# Antibody Fv variants against the THUMP domain of human THUMP domain-containing protein 1

A loop leucine, set between an aspartate and a threonine, marks this site on the THUMP domain of human THUMP domain-containing protein 1. The site also takes in a helix and several strands.

Target sequence: DMYKTKKKKTRVILRMLPISGTCKAFLEDMKKYAETFLEPWFKAPNKGTFQIVYKSRNNSHVNREEVIRELAGIVCTLNSENKVDLTNPQYTVVVEIIKAVCCLSVVK

Starting Fv: VH: EVQLVESGGGLVQPGGSLRLSCAASGFTISDYNMNWVRQAPGKGLEWVGQIDSKSNGSTTHYAESVKGRFTISRDDSKNSLYLQMNSLKTEDTAVYYCARLAQYIPEIEYWGQGTTVTVSS VL: DIVMTQTPLSLSVTPGQPASISCKSSQSLLDGGVLNRLNWVLQKPGQSPQRLIYEADIRASGVPDRFSGSGSGTDFTLKISRVEAEDVGVYYCMQSRDLYTFGQGTKLEIK

The two are predicted to dock like this:
Amino acid sequence: DMYKTKKKKTRVILRMLPISGTCKAFLEDMKKYAETFLEPWFKAPNKGTFQIVYKSRNNSHVNREEVIRELAGIVCTLNSENKVDLTNPQYTVVVEIIKAVCCLSVVK
Amino acid sequence: EVQLVESGGGLVQPGGSLRLSCAASGFTISDYNMNWVRQAPGKGLEWVGQIDSKSNGSTTHYAESVKGRFTISRDDSKNSLYLQMNSLKTEDTAVYYCARLAQYIPEIEYWGQGTTVTVSS
Amino acid sequence: DIVMTQTPLSLSVTPGQPASISCKSSQSLLDGGVLNRLNWVLQKPGQSPQRLIYEADIRASGVPDRFSGSGSGTDFTLKISRVEAEDVGVYYCMQSRDLYTFGQGTKLEIK
Repeated sequence: DMYKTKKKKTRVILRMLPISGTCKAFLEDMKKYAETFLEPWFKAPNKGTFQIVYKSRNNSHVNREEVIRELAGIVCTLNSENKVDLTNPQYTVVVEIIKAVCCLSVVK
Repeated sequence: EVQLVESGGGLVQPGGSLRLSCAASGFTISDYNMNWVRQAPGKGLEWVGQIDSKSNGSTTHYAESVKGRFTISRDDSKNSLYLQMNSLKTEDTAVYYCARLAQYIPEIEYWGQGTTVTVSS
Repeated sequence: DIVMTQTPLSLSVTPGQPASISCKSSQSLLDGGVLNRLNWVLQKPGQSPQRLIYEADIRASGVPDRFSGSGSGTDFTLKISRVEAEDVGVYYCMQSRDLYTFGQGTKLEIK
């Protein structure tokens, strides 16, 4: 089933990325959600090169570098042929945290 | 502790060649995108080139000003980065820095102390 | 290629006064629709460059909170709220959206 993300637009979103899913903005919740959410792009036999873009607003309890490392690890666990590419990635995994909500999406 | 130590700089005539080395310690060099950045006397920083991590095929990238003359390589067994500079020109005179990119973010995280190359008659 | 243009190229500032440096890129540095791939680097006299700000507005570890970065897309600013003697040096912006390009540098001096 397609999931639906409903996010009230109380501020104009400065970019128009599709928001593909949300979860609680805690590391373990984000990891658990990402393991399933990322499958369409990254689970074998699918593979690709990727980068992670992380932005957090009004949230000081989630460590940025740890989230990026753990999510990169999840992508690589889904298929060991997935590779981080900071130069010319096929996919960008977008993590946006606002207070207690994490928005996860994948962009080409 | 992460350290990057450049060596191999010196005086060379135009048209000559020189090989720079960068010894890495405190991390496995093949896990990172590694860069060369140079600075001509009294001038600003100029990116020279990058070699991608081993997992990304060790692909090399060069600034247009050095393409075809400079070659970046890495020796994983020695944990070292190299810059082979051929057909040197006086405008290649600079301090050459070895630089490590962060693992997951395209920012230069660590810089070496630099080694000086002088191309002069 | 992405061209980075800094203004001013030189600043002379009285200690305790603010300083502001502008950096403009020829193309948007916005990546993934969220993050600006703009970095600030400081080179103190006689030293190797050191990172200062990454992703436009995040201070690197150990950087005092008097340094702040802002901007989005093509226009970026580095501010020092109160300049101190140890802040002298050359400040470079650097794009990391498509390989790397440095601005020309801004020399900060104390007067």

All structures and outcomes here are model predictions, and none comes from experiment. Binder residues carry HC (heavy chain) or LC (light chain), while unprefixed residues belong to the target. Numbering is sequential along each chain. Each round edits the best design so far and is compared with it.

1. LC I58L, in CDR-L2, is superior by the score and is carried forward. Both side chains rest against R64 in the target helix. Leucine may fit the arginine's aliphatic stem better, but the contacts do not explain the gain.

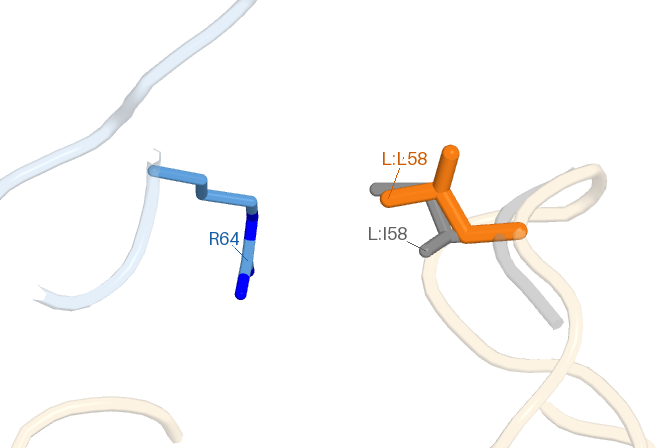
LC I58L beside R64, with the old side chain gray, the new one orange and target residues blue. These views use one predicted model apiece and draw its polar contacts as dashes; a bond that most other predictions lack is treated as absent in the text.

2. HC Y104Q, in CDR-H3, slightly reduces predicted binding. Tyrosine spans I68, R69, A72 and V84, whereas glutamine retains only I68. The ring probably covers this largely nonpolar patch better, and it stays.

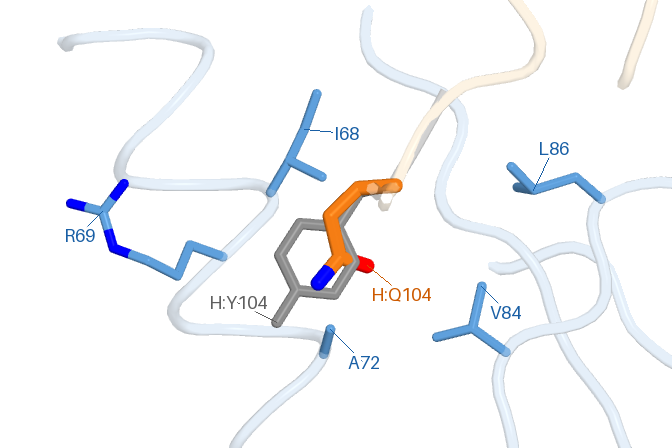
HC Y104Q with I68, R69, A72, V84 and L86.

3. HC P106L, in CDR-H3, is predicted to be harmful and is dropped. Either residue meets the loop leucine, L86, but HC L101 loses its contact there. Proline's rigidity may help shape CDR-H3 around L86.

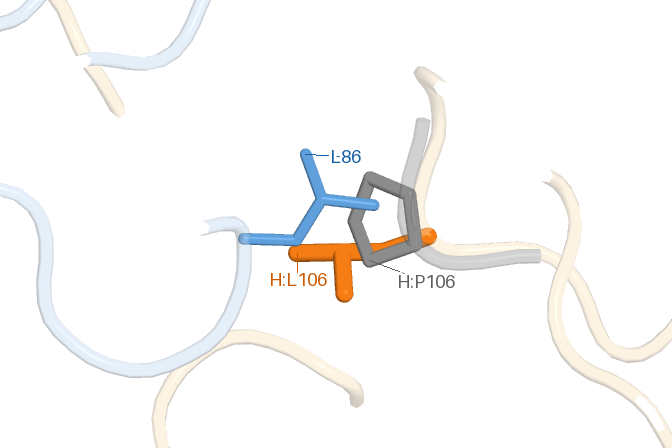
HC P106L beside L86.

4. HC Q103F, LC G33I and LC Y54W together score far below the best design so far. The original residues touch the target lightly at most, and each replacement adds bulk. The variant cannot be placed reliably, so no contact identifies the cause.

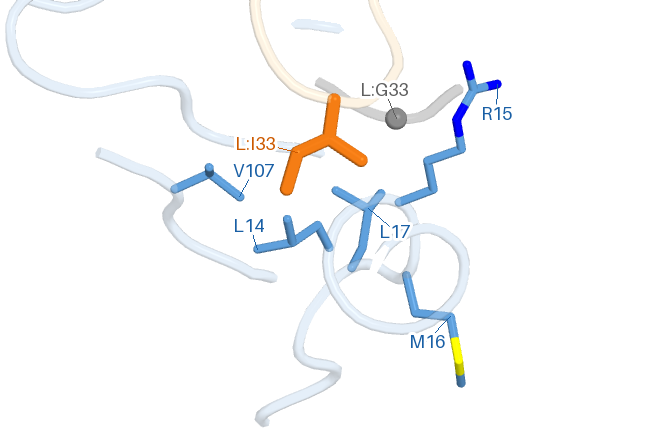
LC G33I with L14, R15, M16, L17 and V107.

5. With HC N56I, LC V34G and LC R37Y, predicted binding is greatly reduced. HC I56 stays against D85 but loses the hydrogen bond to the V84 backbone, while LC Y37 preserves the bond to Q51. Glycine removes the packing of LC V34 against K55 and V94, a plausible cost that this round does not isolate.

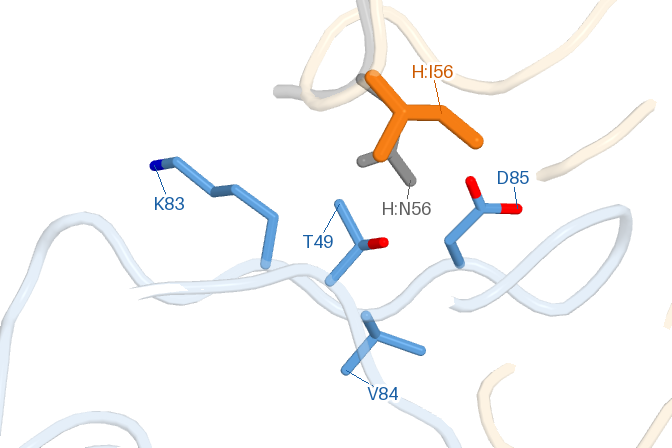
HC N56I with T49, K83, V84 and D85.

6. LC V34Y, in CDR-L1, is far inferior by the score. Valine sits against K55 and V94, while tyrosine reaches L17 and V107 and adds backbone hydrogen bonds with R15 and K55. However, the LC D31 bond to Q51 and the LC E55 salt bridge with R64 disappear, suggesting that the ring displaces the surrounding interface.

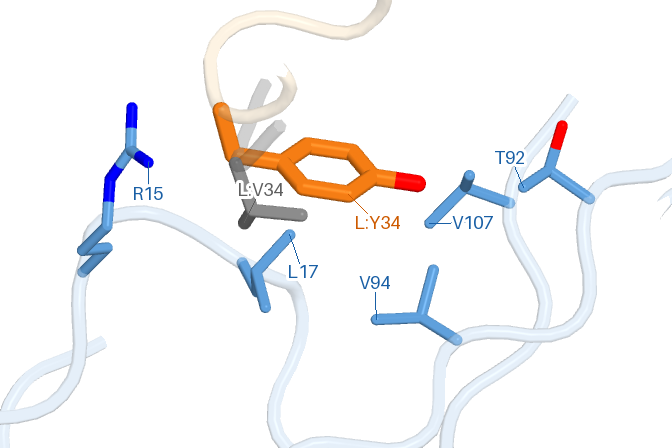
LC V34Y with R15, L17, V94 and V107, the old binder laid onto the new pose.

7. The combination of HC I105Y, LC L35W and LC L58E scores below the best design so far. HC Y105 hydrogen-bonds to E65, LC W35 extends from V53 to T92 and V94, and LC E58 leaves R64 for Y54, K55 and S56. The pose shifts, separating HC Q50 from T87 and HC L101 from L86, which may outweigh the additions.

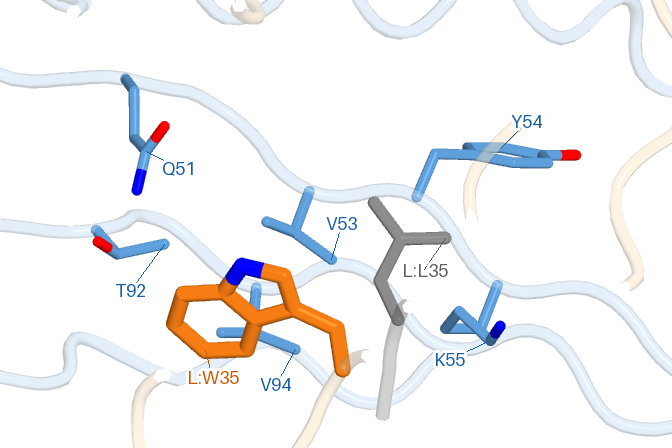
LC L35W with V53, K55, T92 and V94.

8. LC D31Y, in CDR-L1, is predicted to be very harmful. Aspartate hydrogen-bonds to Q51, and the tyrosine variant has no dependable pose to compare. The ring may be hard to accommodate among its present neighbors.

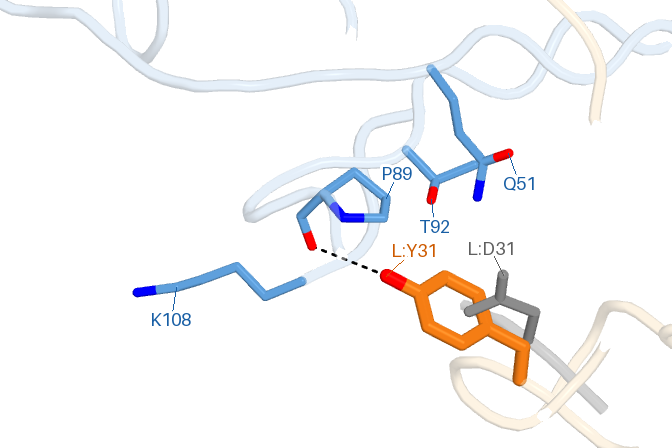
LC D31Y with Q51, P89 and T92, the old binder laid onto the new pose.

9. LC V34W scores far below the best design so far. Tryptophan keeps V94 and trades K55 for R15 and V53. As in round 6, LC D31 loses Q51 and HC Y104 loses R69, so an aromatic side chain appears too large here.

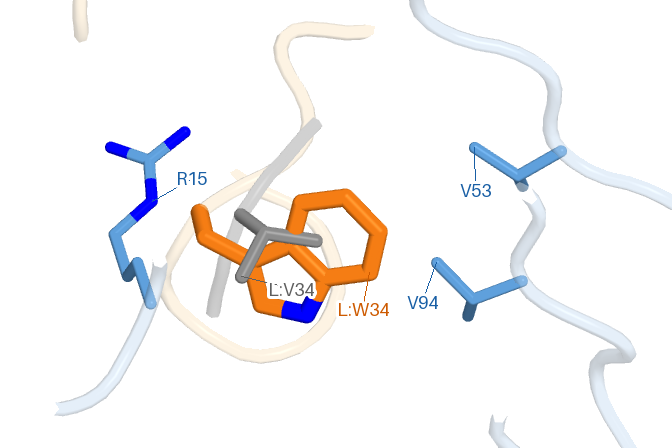
LC V34W with R15, V53 and V94, the old binder laid onto the new pose.

10. HC N56I alone, in CDR-H2, improves predicted binding and is kept. Isoleucine gives up the hydrogen bond to the V84 backbone and lies against K83 as well as D85. Nonpolar packing seems to suit this loop, and the loss in round 5 probably involves the LC edits.

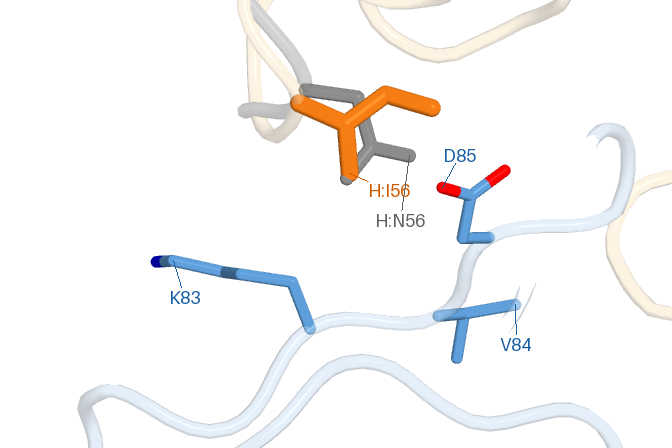
HC N56I with K83, V84 and D85.

11. Together, HC I105T, LC L30E and LC R37Y are inferior by the score. HC T105 only grazes the target, like the isoleucine before it, LC position 30 remains without lasting contact, and LC Y37 maintains the Q51 bond. Elsewhere HC I56 loses K83 and HC Y104 loses R69, but no single edit can be blamed.

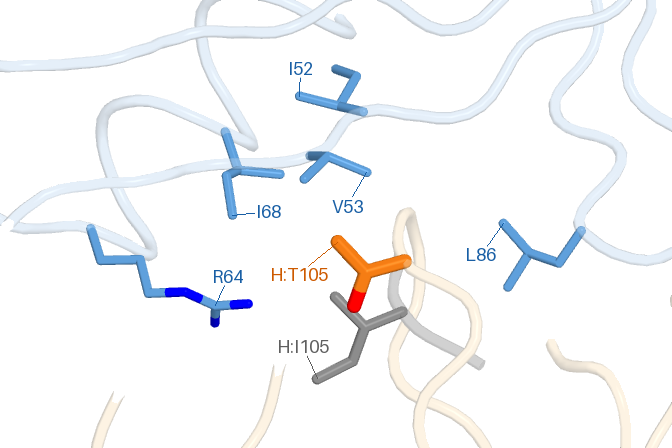
HC I105T with I52, V53, R64, I68 and L86.

12. LC D31Y, LC G32V and LC R37Y are jointly predicted to be helpful, and all are carried forward. LC Y31 exchanges the Q51 bond for one to T92 and packs against V53 and T92. LC V32 covers V53, T92 and V107, where glycine offers little, and LC Y37 holds Q51. Given round 8, LC Y31 apparently depends on one or both accompanying edits.

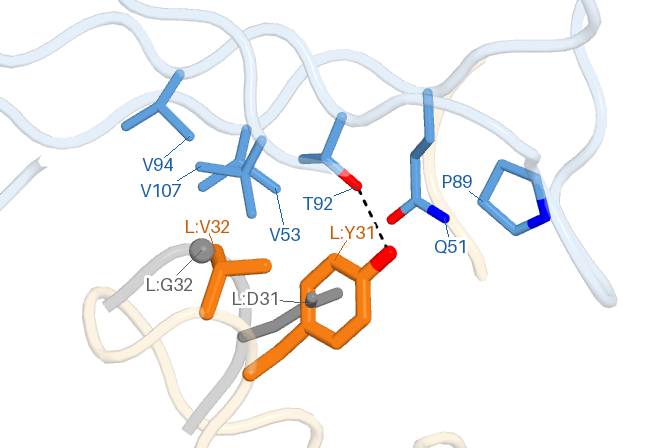
LC D31Y and LC G32V with Q51, V53, T92 and V107.

13. LC V32M reduces predicted binding, so valine stays. Methionine retains T92 and V107 but loses V53. A compact, branched side chain probably fits these strands better than a long, flexible one.

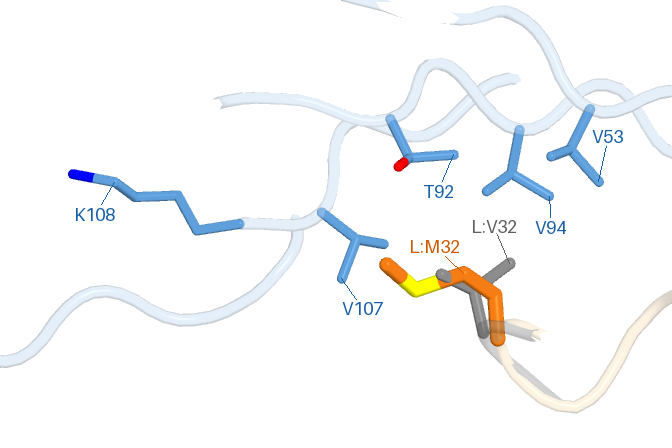
LC V32M with V53, T92, V94 and V107.

14. The variant with HC N33D, HC I56T and LC V34G is far inferior by the score. HC position 33 still only brushes L86 and T87, and HC T56 loses K83. LC G34 gives up packing against V53, K55 and E96. This echoes round 5, although neither round tests the glycine alone.

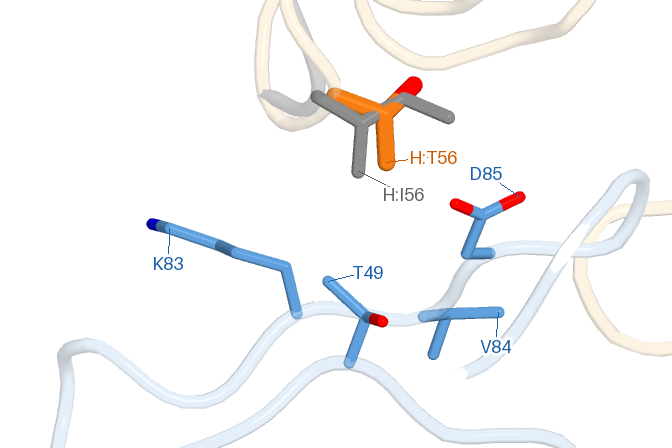
HC I56T with T49, K83, V84 and D85.

15. LC Y31H is predicted to be harmful. Histidine hydrogen-bonds to Q51 but lacks tyrosine's bond to T92 and its packing against V53 and T92. With LC Y37 already engaging Q51, the longer ring's contacts are likely worth more.

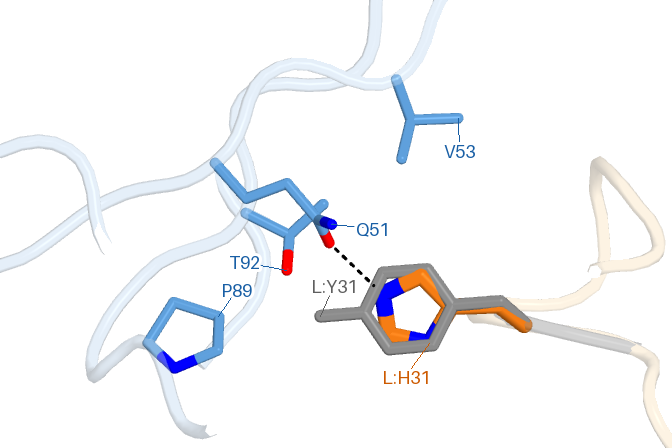
LC Y31H with Q51, V53, P89 and T92.

16. HC N33Y, HC L101I and LC L35I leave predicted binding essentially unchanged and are not adopted. HC Y33 bonds to the backbone of V84 and L86, and LC I35 adds K55 to its V53 contact. Meanwhile HC I101 nearly loses L86 and HC D52 loses its bond to T87, so gains and losses may cancel.

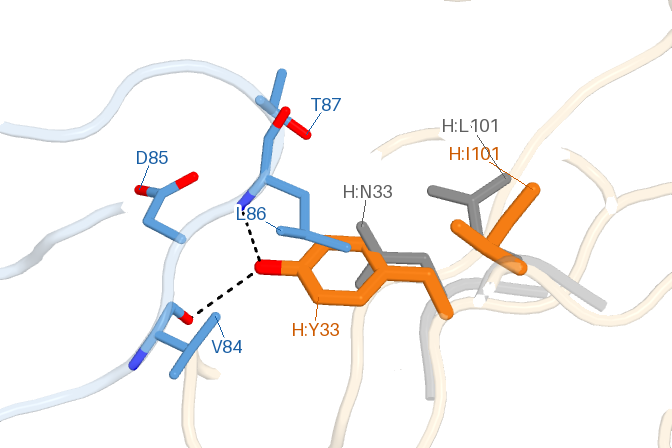
HC N33Y and HC L101I with V84, D85, L86 and T87.

17. With HC Q50N, LC Y31H and LC V34M, the variant scores far below the best design so far. The shorter HC N50 loses the T87 hydrogen bond, and LC H31 bonds to T92 without tyrosine's packing. LC M34 trades E96 for V94, while LC V32 loses V53 and V107. Only the histidine is also tested alone, and it probably explains part of the drop.

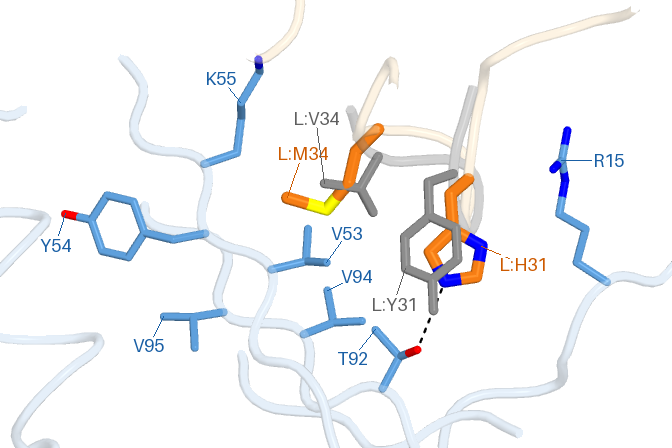
LC V34M and LC Y31H with V53, K55, T92 and V94.

18. HC I56V is predicted to be harmless, scoring about the same, and isoleucine is retained. Valine keeps D85 but not K83, suggesting that a branched nonpolar side chain matters more than reaching the lysine.

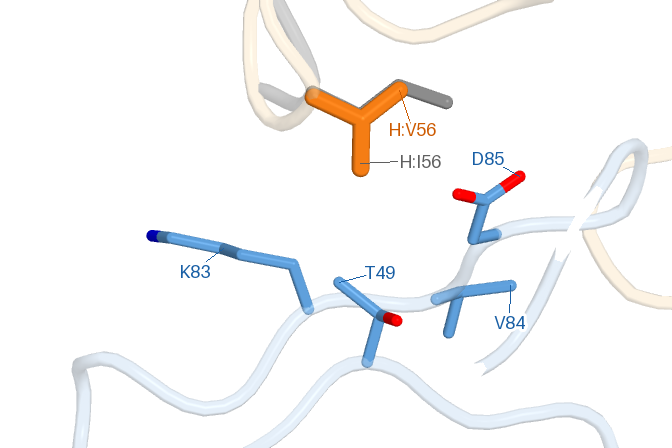
HC I56V with T49, K83, V84 and D85.

The best design overall comes from round 12 and scores far above the start. It carries HC N56I, LC D31Y, LC G32V, LC R37Y and LC I58L, and its interface is modelled with confidence.

Final Fv: VH: EVQLVESGGGLVQPGGSLRLSCAASGFTISDYNMNWVRQAPGKGLEWVGQIDSKSIGSTTHYAESVKGRFTISRDDSKNSLYLQMNSLKTEDTAVYYCARLAQYIPEIEYWGQGTTVTVSS VL: DIVMTQTPLSLSVTPGQPASISCKSSQSLLYVGVLNYLNWVLQKPGQSPQRLIYEADLRASGVPDRFSGSGSGTDFTLKISRVEAEDVGVYYCMQSRDLYTFGQGTKLEIK

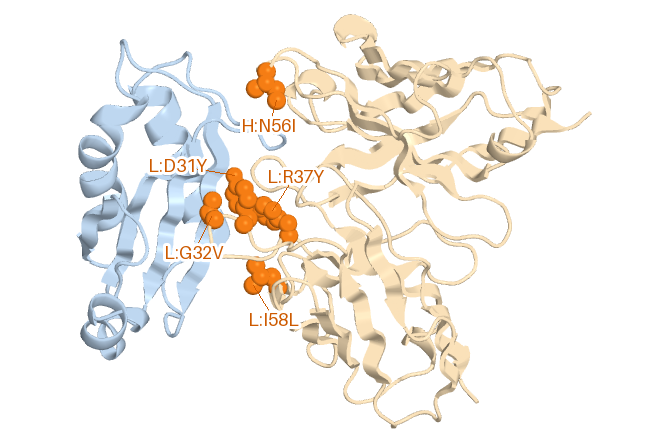
The final complex, with the target pale blue, the binder pale orange and side chains that differ from the start as orange spheres.

On the target strands, the predictions favor close packing around V53, T92 and V107 by LC Y31 and LC V32, with LC Y37 bonded to Q51. These three are favored as a set, since the LC D31Y edit alone scores poorly. Valine is preferred at LC position 34: aromatic replacements sharply reduce predicted binding, as do the combinations containing glycine or methionine there.

On the target loop, the predictions favor isoleucine or valine at HC position 56 against D85, and proline at HC position 106 near L86. The best design also keeps HC L101 on L86 and a hydrogen bond from HC Q50 to T87. Along the helix, the ring of HC Y104 is mildly preferred and leucine suits LC position 58, while the unedited LC E55 and LC D57 pair with R64 and the nearby strand residue K55. Throughout, the predictions disfavor added bulk that gains local contacts at the expense of established ones.